# Tuning a nanobody against a PTS EIIB domain

The target is a PTS EIIB type-2 domain-containing protein from the Terrabacteria group, and the sequence may cover just one domain.

Target sequence: MKKVIVACGGAVATSTVAANKIRELAKREGIPVEVSQCRVNELESKKDGIDLIVTTAKVKKDYGVPVVHGVAFISGVNMEATEQKILDVLKK

Starting nanobody: EVQLVESGGGQVETGGSLRLSCQASGSISSIEFYAWFRQRPGKEREFVATIALSRNYTTYGSSVKGRFTISRDNAKSTVYLQMNSLKPEDTAVYYCYAYANGEESWGQGTQVTVSS

The predicted pose of the binder on its target:
């Protein structure tokens, strides 16, 4: 079971969009995932046991966990590339 | 920094139409895309529509697809939401959103009320 956390800068609605798209992607690929949401300022305290962080806001800190920028799920631009980056992490 | 101001909300009967406007100001040349979100009574804020500036690419939430159209006027730094065939379940506060340089900006919201 892979654990993904989706983090937003301040608006839960954007992380919800990304989280739902990630659940759809994982279902299409047959990858069991647990997807949770938080704000970026909560990531340091919630990163333990997480396989992938996806953010809708810019982050500069190294959390020791792979990070993918998921704004494409909202914009609709570069969706395929973003999905591939996520799959590359989840299929390890 | 980007500032967003919505207008055009109001009360309308079922089947009617409204056009929301969102005026952007500040560091607008760095905006990558605009979106509309809404918060229905007792619900979490939800996605409505997006328009990506680099490709003029639009995407819609399933509950509004075919009824709502997002568009923009680059010369006026304004994004619009044309809402047609309105239903009581479209009653919500509508929020304009912009994404620039990794930062999210939100408007204060405009109320849309659809009566039966």
């Amino acid at each position: 079971m892979k654990k993904v956390i989706v983090a937003c800068g301040g608006a839960v609605a954007t992380s919800t969009v990304a989280a739902n798209k990630i659940r759809e992607l994982a279902k299409r690929e047959g990858i069991p995932v647990e997807v949770s949401q938080c704000r970026v300022n909560e990531l340091e305290s919630k990163k333990d046991g997480i396989d992938l962080i996806v953010t809708t806001a810019k982050v500069k800190k190294d959390y020791g966990v792979p990070v993918v920028h998921g704004v494409a799920f909202i914009s609709g631009v570069n969706m395929e590339a973003t999905e591939q980056k996520i799959l590359d992490v989840l299929k390890k | 920094e980007v500032q967003l101001v919505e207008s055009g909300g109001g009360q309308v009967e079922t089947g009617g139409s409204l056009r929301l406007s969102c005026q952007a100001s500040g560091s607008i040349s760095s905006i990558e895309f605009y979106a509309w979100f809404r918060q229905r009574p007792g619900k979490e804020r939800e996605f409505v529509a997006t328009i990506a500036l680099s490709r003029n690419y639009t995407t819609y939430g399933s509950s509004v697809k075919g009824r709502f159209t997002i568009s923009r006027d680059n010369a006026k730094s304004t994004v619009y939401l044309q809402m047609n065939s309105l239903k009581p379940e479209d009653t919500a506060v509508y929020y304009c959103y912009a994404y620039a340089n990794g930062e999210e900006s939100w408007g204060q919201g405009t109320q849309v009320t659809v009566s039966s």

Numbering runs sequentially along each chain, without an antibody scheme. The target's site includes helical residues V12 to T14, V17, V71, I74 and S75, strand residues R39 and H69, and loops at G10 to A11, T56 to K58 and G76 to V77. The nanobody meets it with its framework and three binding loops, CDR1 to CDR3.

Nothing here has been made or tested, so all structures and binding effects are predictions. Each step applies changes to the baseline, the best nanobody so far.

## Step 1: F33Y, Y57R, Y99E

F33Y, Y57R and Y99E bring a large predicted loss. In the baseline, F33 (CDR1) lies against target V71, I74 and S75, and Y57 (CDR2) against target G76. Y99 (CDR3) touches target V71 and hydrogen-bonds to target H69. The variant cannot be placed reliably, so its contacts are unknown, but a hydroxyl and a charge may suit this largely nonpolar patch poorly.

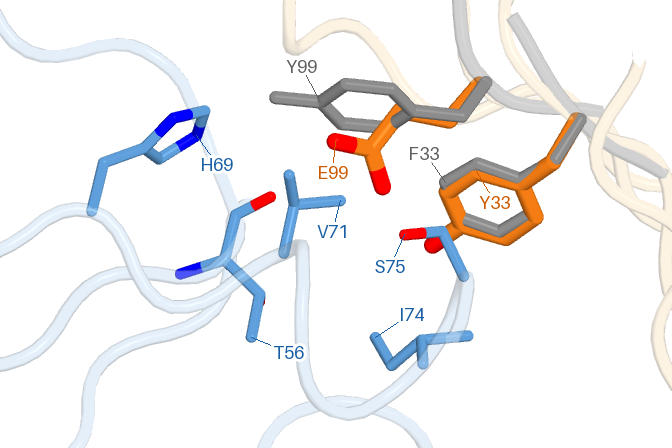
F33Y and Y99E overlaid on the baseline pose near target H69, V71 and I74, with old side chains gray, new ones orange and target residues blue. Dashes in these pictures mark polar contacts in a single prediction; the text goes by what most predictions agree on, which may be fewer bonds.

## Step 2: Y97E, Y99V, G102S

With Y97E, Y99V and G102S, all in CDR3, predicted binding is much weaker. Baseline Y97 rests against target T14, while G102 only grazes target A57 and K58. No trustworthy pose emerges. Losing both aromatic rings plausibly removes too much contact surface.

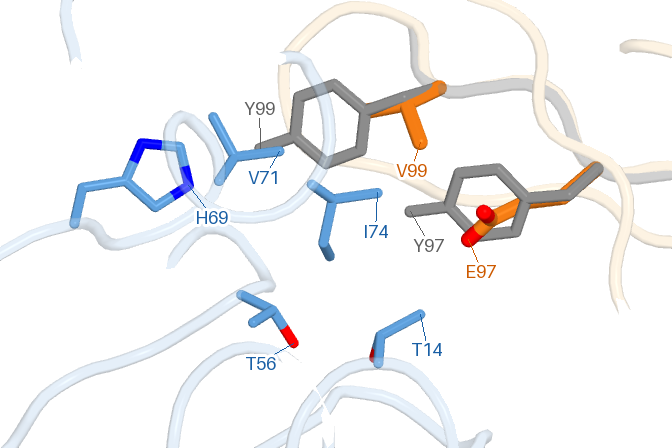
Y99V and Y97E overlaid on the baseline pose near target T14, H69 and V71.

## Step 3: I28V, A52Q, Y57K, G102E

I28V, A52Q, Y57K and G102E come out ahead in the prediction. In CDR2, A52 only brushed target S75 and V77, whereas the longer Q52 settles against V77. K57 keeps the contact with target G76, hydrogen-bonds to its backbone and also reaches V77. In CDR3, E102 lies against target K58, and their backbones form a hydrogen bond. Position 28 (CDR1) makes no lasting contact either way.

Elsewhere, binder R55 gains contact with target V77, and binder E104 hydrogen-bonds to target T56. Better engagement of both target loops probably helps, though no single change can be credited. All four enter the baseline.

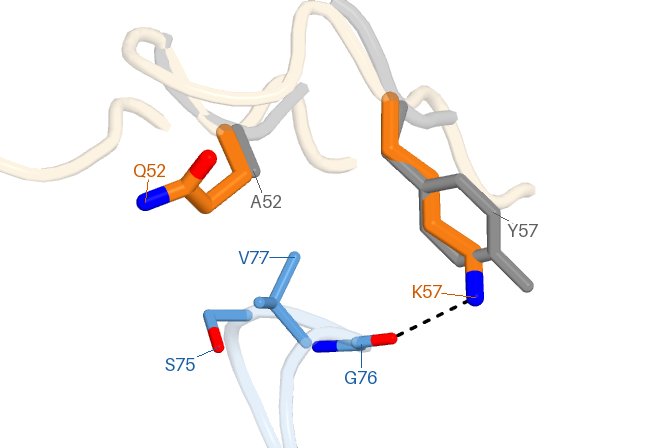
Y57K and A52Q beside target S75, G76 and V77.

## Step 4: E32D, Y99I, N101D

The calculation favors E32D, Y99I and N101D. Y99 by now touches only target V71, while I99 fits against V71, I74 and S75, suggesting that a compact, branched hydrophobe suits this helical surface. D32 (CDR1) reaches target V77, where E32 had no stable contact. D101 (CDR3) gives up the faint contact of N101 with target K58.

The nanobody also repositions. Its Q52 gains a hydrogen bond to the backbone of target S75, its R55 leaves target V77, and framework F47 replaces F37 and R45 against target A13. All three changes carry forward, sharing the credit.

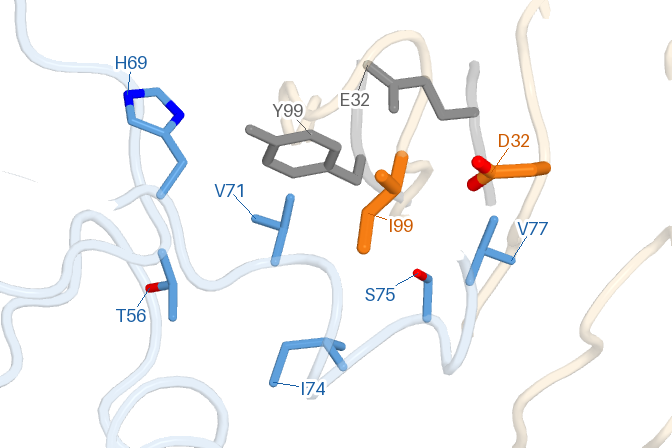
Y99I and E32D with target V71, I74, S75 and V77.

## Step 5: D32L, I99V, E104Y

The D32L, I99V and E104Y variant is expected to be a far weaker binder. Its placement is too uncertain to show contacts. Valine shortens the side chain covering target V71, I74 and S75, while tyrosine may crowd target A57, where E104 (CDR3) sits. Leucine also replaces the aspartate beside target V77.

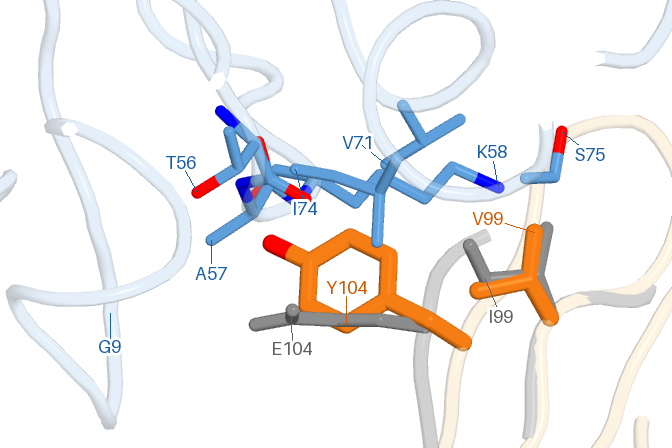
E104Y and I99V overlaid on the baseline pose near target A57, V71 and I74.

## Step 6: F33M, Y97N, E103Q

F33M, Y97N and E103Q fall far behind in the prediction, with no dependable pose. Baseline F33 and Y97 now both touch target I74, and E103 (CDR3) forms a salt bridge with target K58. Removing both rings and the negative charge could weaken either region.

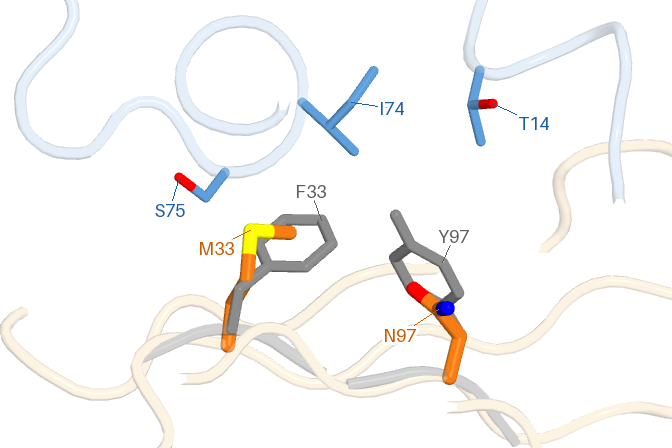
F33M and Y97N overlaid on the baseline pose near target T14, I74 and S75.

## Step 7: Y97F, I99N, E104L

Y97F, I99N and E104L are strongly disfavored by the calculation, which finds no credible placement. Y97F keeps the ring that meets target I74, and E104L removes a charge beside target A57. I99N is a plausible culprit, since a polar amide is a poor partner for target V71 and I74.

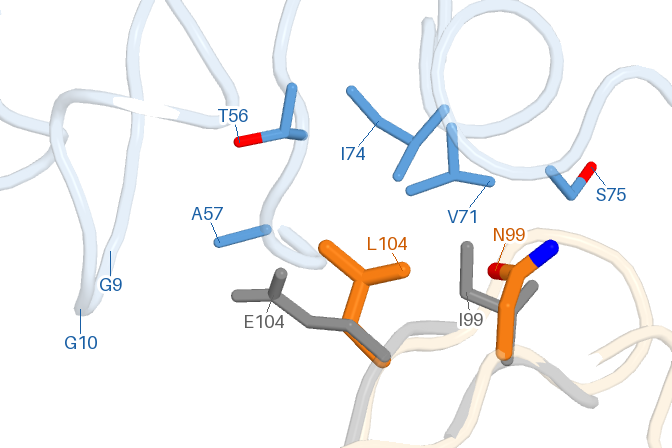
E104L and I99N overlaid on the baseline pose near target A57, V71 and I74.

## Step 8: F33I, Q52T, E102L

For F33I, Q52T and E102L, the predicted loss is large and the pose unresolved. Baseline Q52 hydrogen-bonds to the backbone of target S75 and G76, a reach threonine may lack. Isoleucine removes the flat ring against target I74. E102 now bonds to target H69 through its backbone, which leucine could in principle also do.

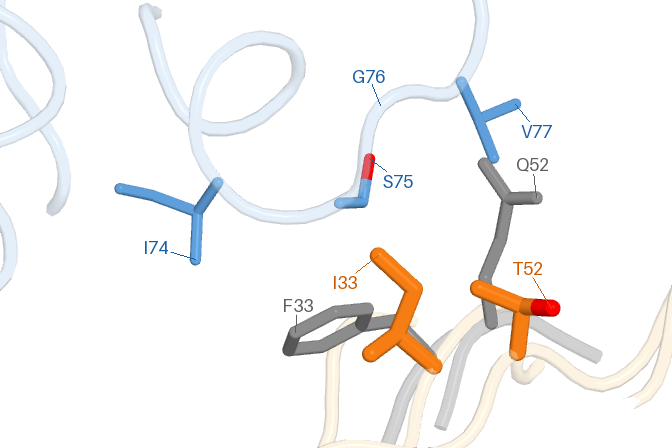
Q52T and F33I overlaid on the baseline pose near target I74 to V77.

## Step 9: D32G, F33L, Y97F, I99L

Predicted binding is far weaker with D32G, F33L, Y97F and I99L, and no convincing complex forms. Glycine removes the side chain touching target V77. The other changes keep hydrophobic groups at the positions surrounding target I74, which suggests that shape may matter as well as hydrophobicity.

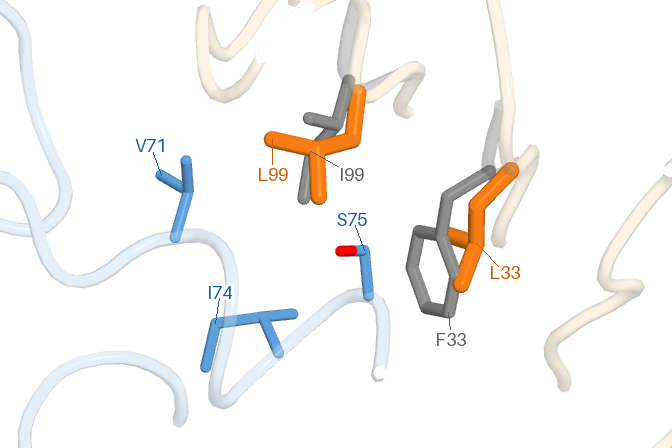
I99L and F33L overlaid on the baseline pose near target V71, I74 and S75.

## Step 10: D32E, F33V, Q52P, E102G

D32E, F33V, Q52P and E102G come out far behind in the prediction. D32E and E102G restore starting residues. Proline cannot donate hydrogen bonds to target S75 and G76, and valine offers target I74 less surface than phenylalanine. Without a reliable pose, these explanations remain tentative.

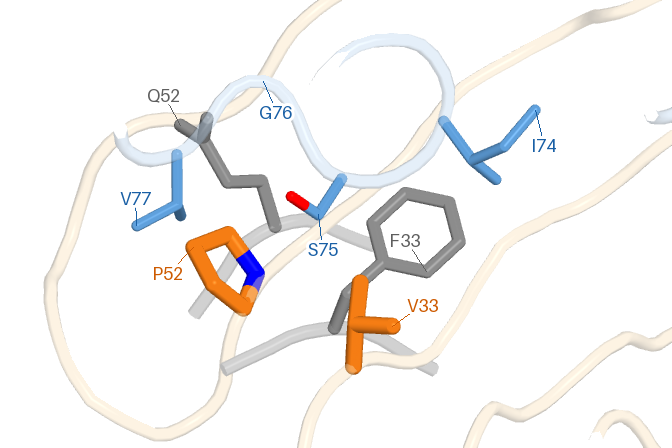
Q52P and F33V with target I74 to V77.

## Step 11: D32E, Q52P, R55V, I99Y

D32E, Q52P, R55V and I99Y give a predicted loss. P52 still touches target V77 but lacks the glutamine's hydrogen bonds. E32 loses V77, and V55 (CDR2) only skims it, where R55 had no lasting contact. Y99 retains target V71 but gives up I74 and S75.

The nanobody moves, with its F37 and R45 replacing F47 against target A13 and its T50 meeting target S75. These additions apparently do not make up for the losses.

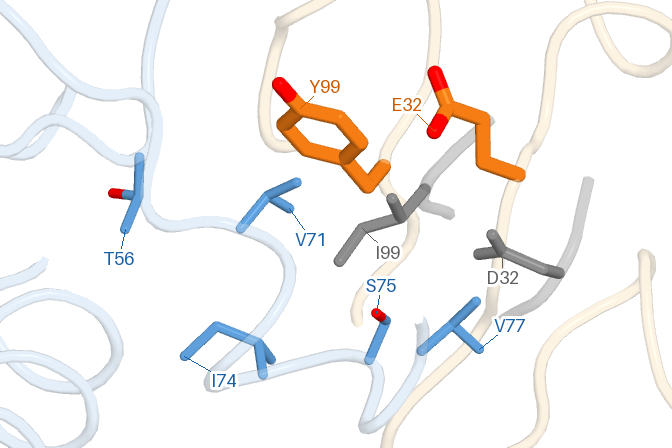
I99Y and D32E with target V71, I74, S75 and V77.

## Step 12: Q52A, R55K, N56D, I99Y

Q52A, R55K, N56D and I99Y are heavily disfavored by the calculation. A52 loses the hydrogen bonds and just grazes target S75 and V77, while Y99 again reaches only target V71. CDR2 positions 55 and 56 make no stable contact before or after.

As the nanobody shifts, its K57 bonds to the backbone of target G76, but its D32 leaves target V77. Binder R45 leaves target A11 and joins F37 in replacing F47 at target A13. The poorer fit at 52 and 99 probably contributes to the loss.

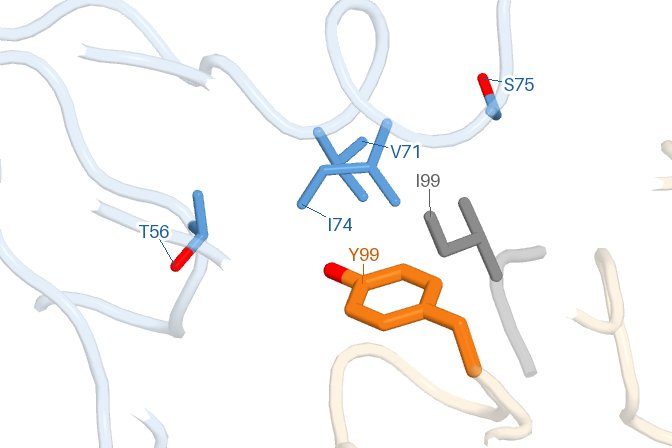
I99Y with target T56, V71, I74 and S75.

## Step 13: F33N, Y97T, E103W

With F33N, Y97T and E103W, the nanobody is expected to bind much more weakly, and its position is uncertain. Small polar residues replace both rings at target I74, and tryptophan cannot form the salt bridge with target K58. Either could explain the result.

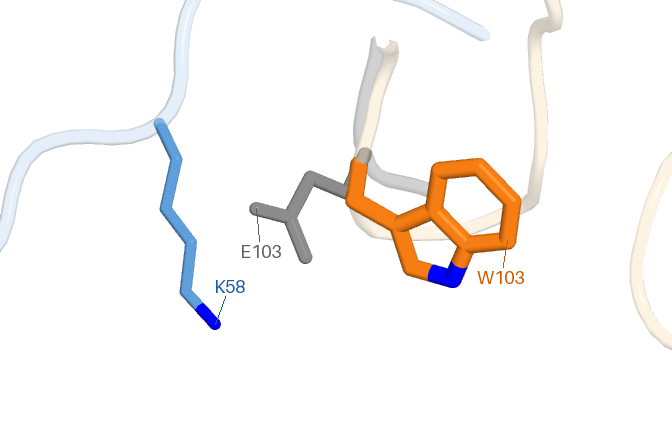
E103W overlaid on the baseline pose beside target K58.

## Step 14: D32E, Q52P, N56D, I99Y

D32E, Q52P, N56D and I99Y produce a large predicted loss. The contacts resemble step 11: E32 leaves target V77, P52 lacks the hydrogen bonds, and Y99 keeps only target V71. The framework shifts similarly, though binder R45 also loses target A11.

This variant differs from step 11 only in carrying R55 and D56. Neither contacts the target steadily, so their contacts do not explain the deeper loss.

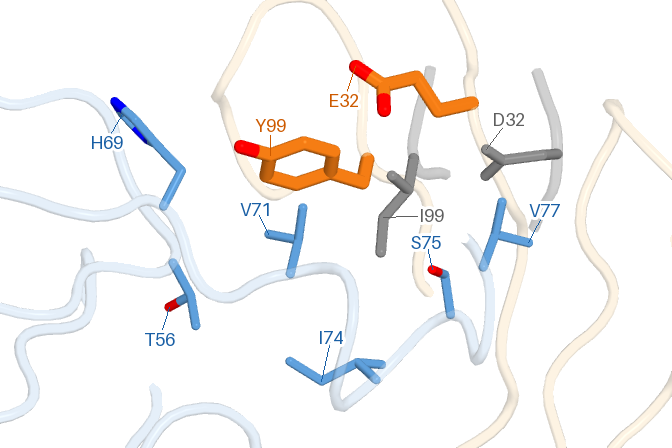
I99Y and D32E with target H69, V71, I74 and V77.

## Step 15: D32E, F33H, E103F, E104Y

The calculation puts D32E, F33H, E103F and E104Y far behind, without settling on a pose. Aromatic rings replace the acids beside target A57 and K58, ruling out the salt bridge. Histidine brings a more polar ring toward target I74, and the aspartate touching target V77 is lengthened.

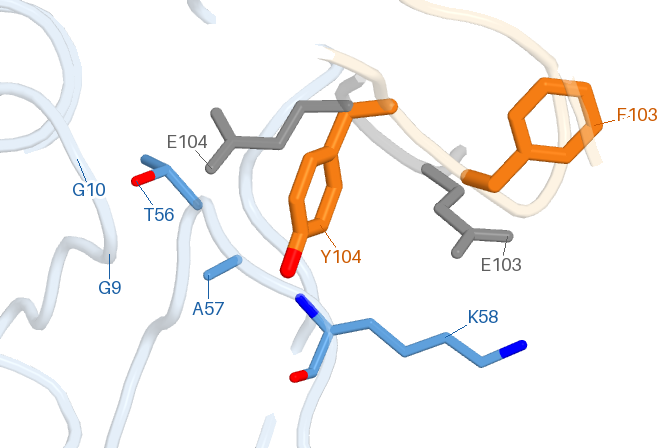
E104Y and E103F overlaid on the baseline pose near target T56, A57 and K58.

## Step 16: F33Y, I99L, E103Q, E104D

F33Y, I99L, E103Q and E104D leave predicted binding much weaker, with no reliable placement. Each change is conservative, yet together they alter both side chains touching target S75 and I74, neutralize the partner of target K58 and shorten the residue against target A57. The fit may tolerate little adjustment.

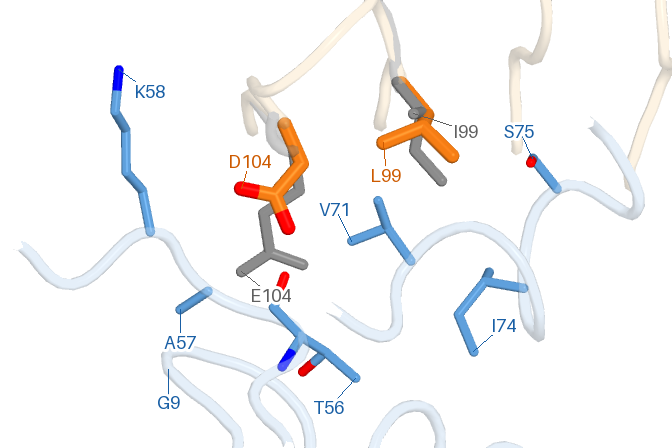
E104D and I99L overlaid on the baseline pose near target A57, K58, V71 and I74.

## The final design

The best design is the baseline from step 4, carrying I28V, E32D, A52Q, Y57K, Y99I, N101D and G102E. It is predicted to bind far better than the starting nanobody, with moderate confidence in the modelled interface.

Final nanobody: EVQLVESGGGQVETGGSLRLSCQASGSVSSIDFYAWFRQRPGKEREFVATIQLSRNKTTYGSSVKGRFTISRDNAKSTVYLQMNSLKPEDTAVYYCYAIADEEESWGQGTQVTVSS

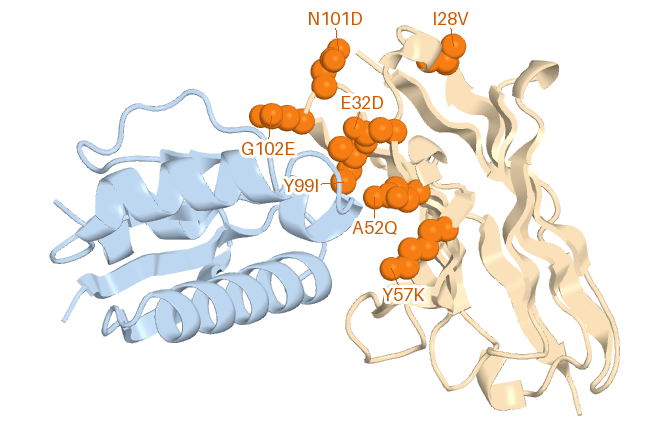
The whole final complex, with the target pale blue, the binder pale orange and side chains that differ from the start as orange spheres.

## What this target wants from a binder

The predictions favor close hydrophobic cover of target V71, I74 and S75, supplied by aromatic F33 and Y97 and branched I99. Beside it, they favor a long hydrogen-bond donor, Q52, for the backbone of target S75 and G76, with the short D32 against target V77.

Along the other target loop, the favored design has acidic E103 paired with target K58 and E104 against target A57, while the backbone of binder E102 bonds to target H69. Framework F37, R45, F47 and W106 cover target A11, A13, T14 and V17, and framework E44 forms a salt bridge with target R39.

The predictions disfavor variants that replace F33, Y97 or I99, even with similar residues, as well as those that shorten Q52 or remove the charge at 103 or 104. Because changes always come in groups, these preferences are inferences from combinations, and no position's effect is established alone.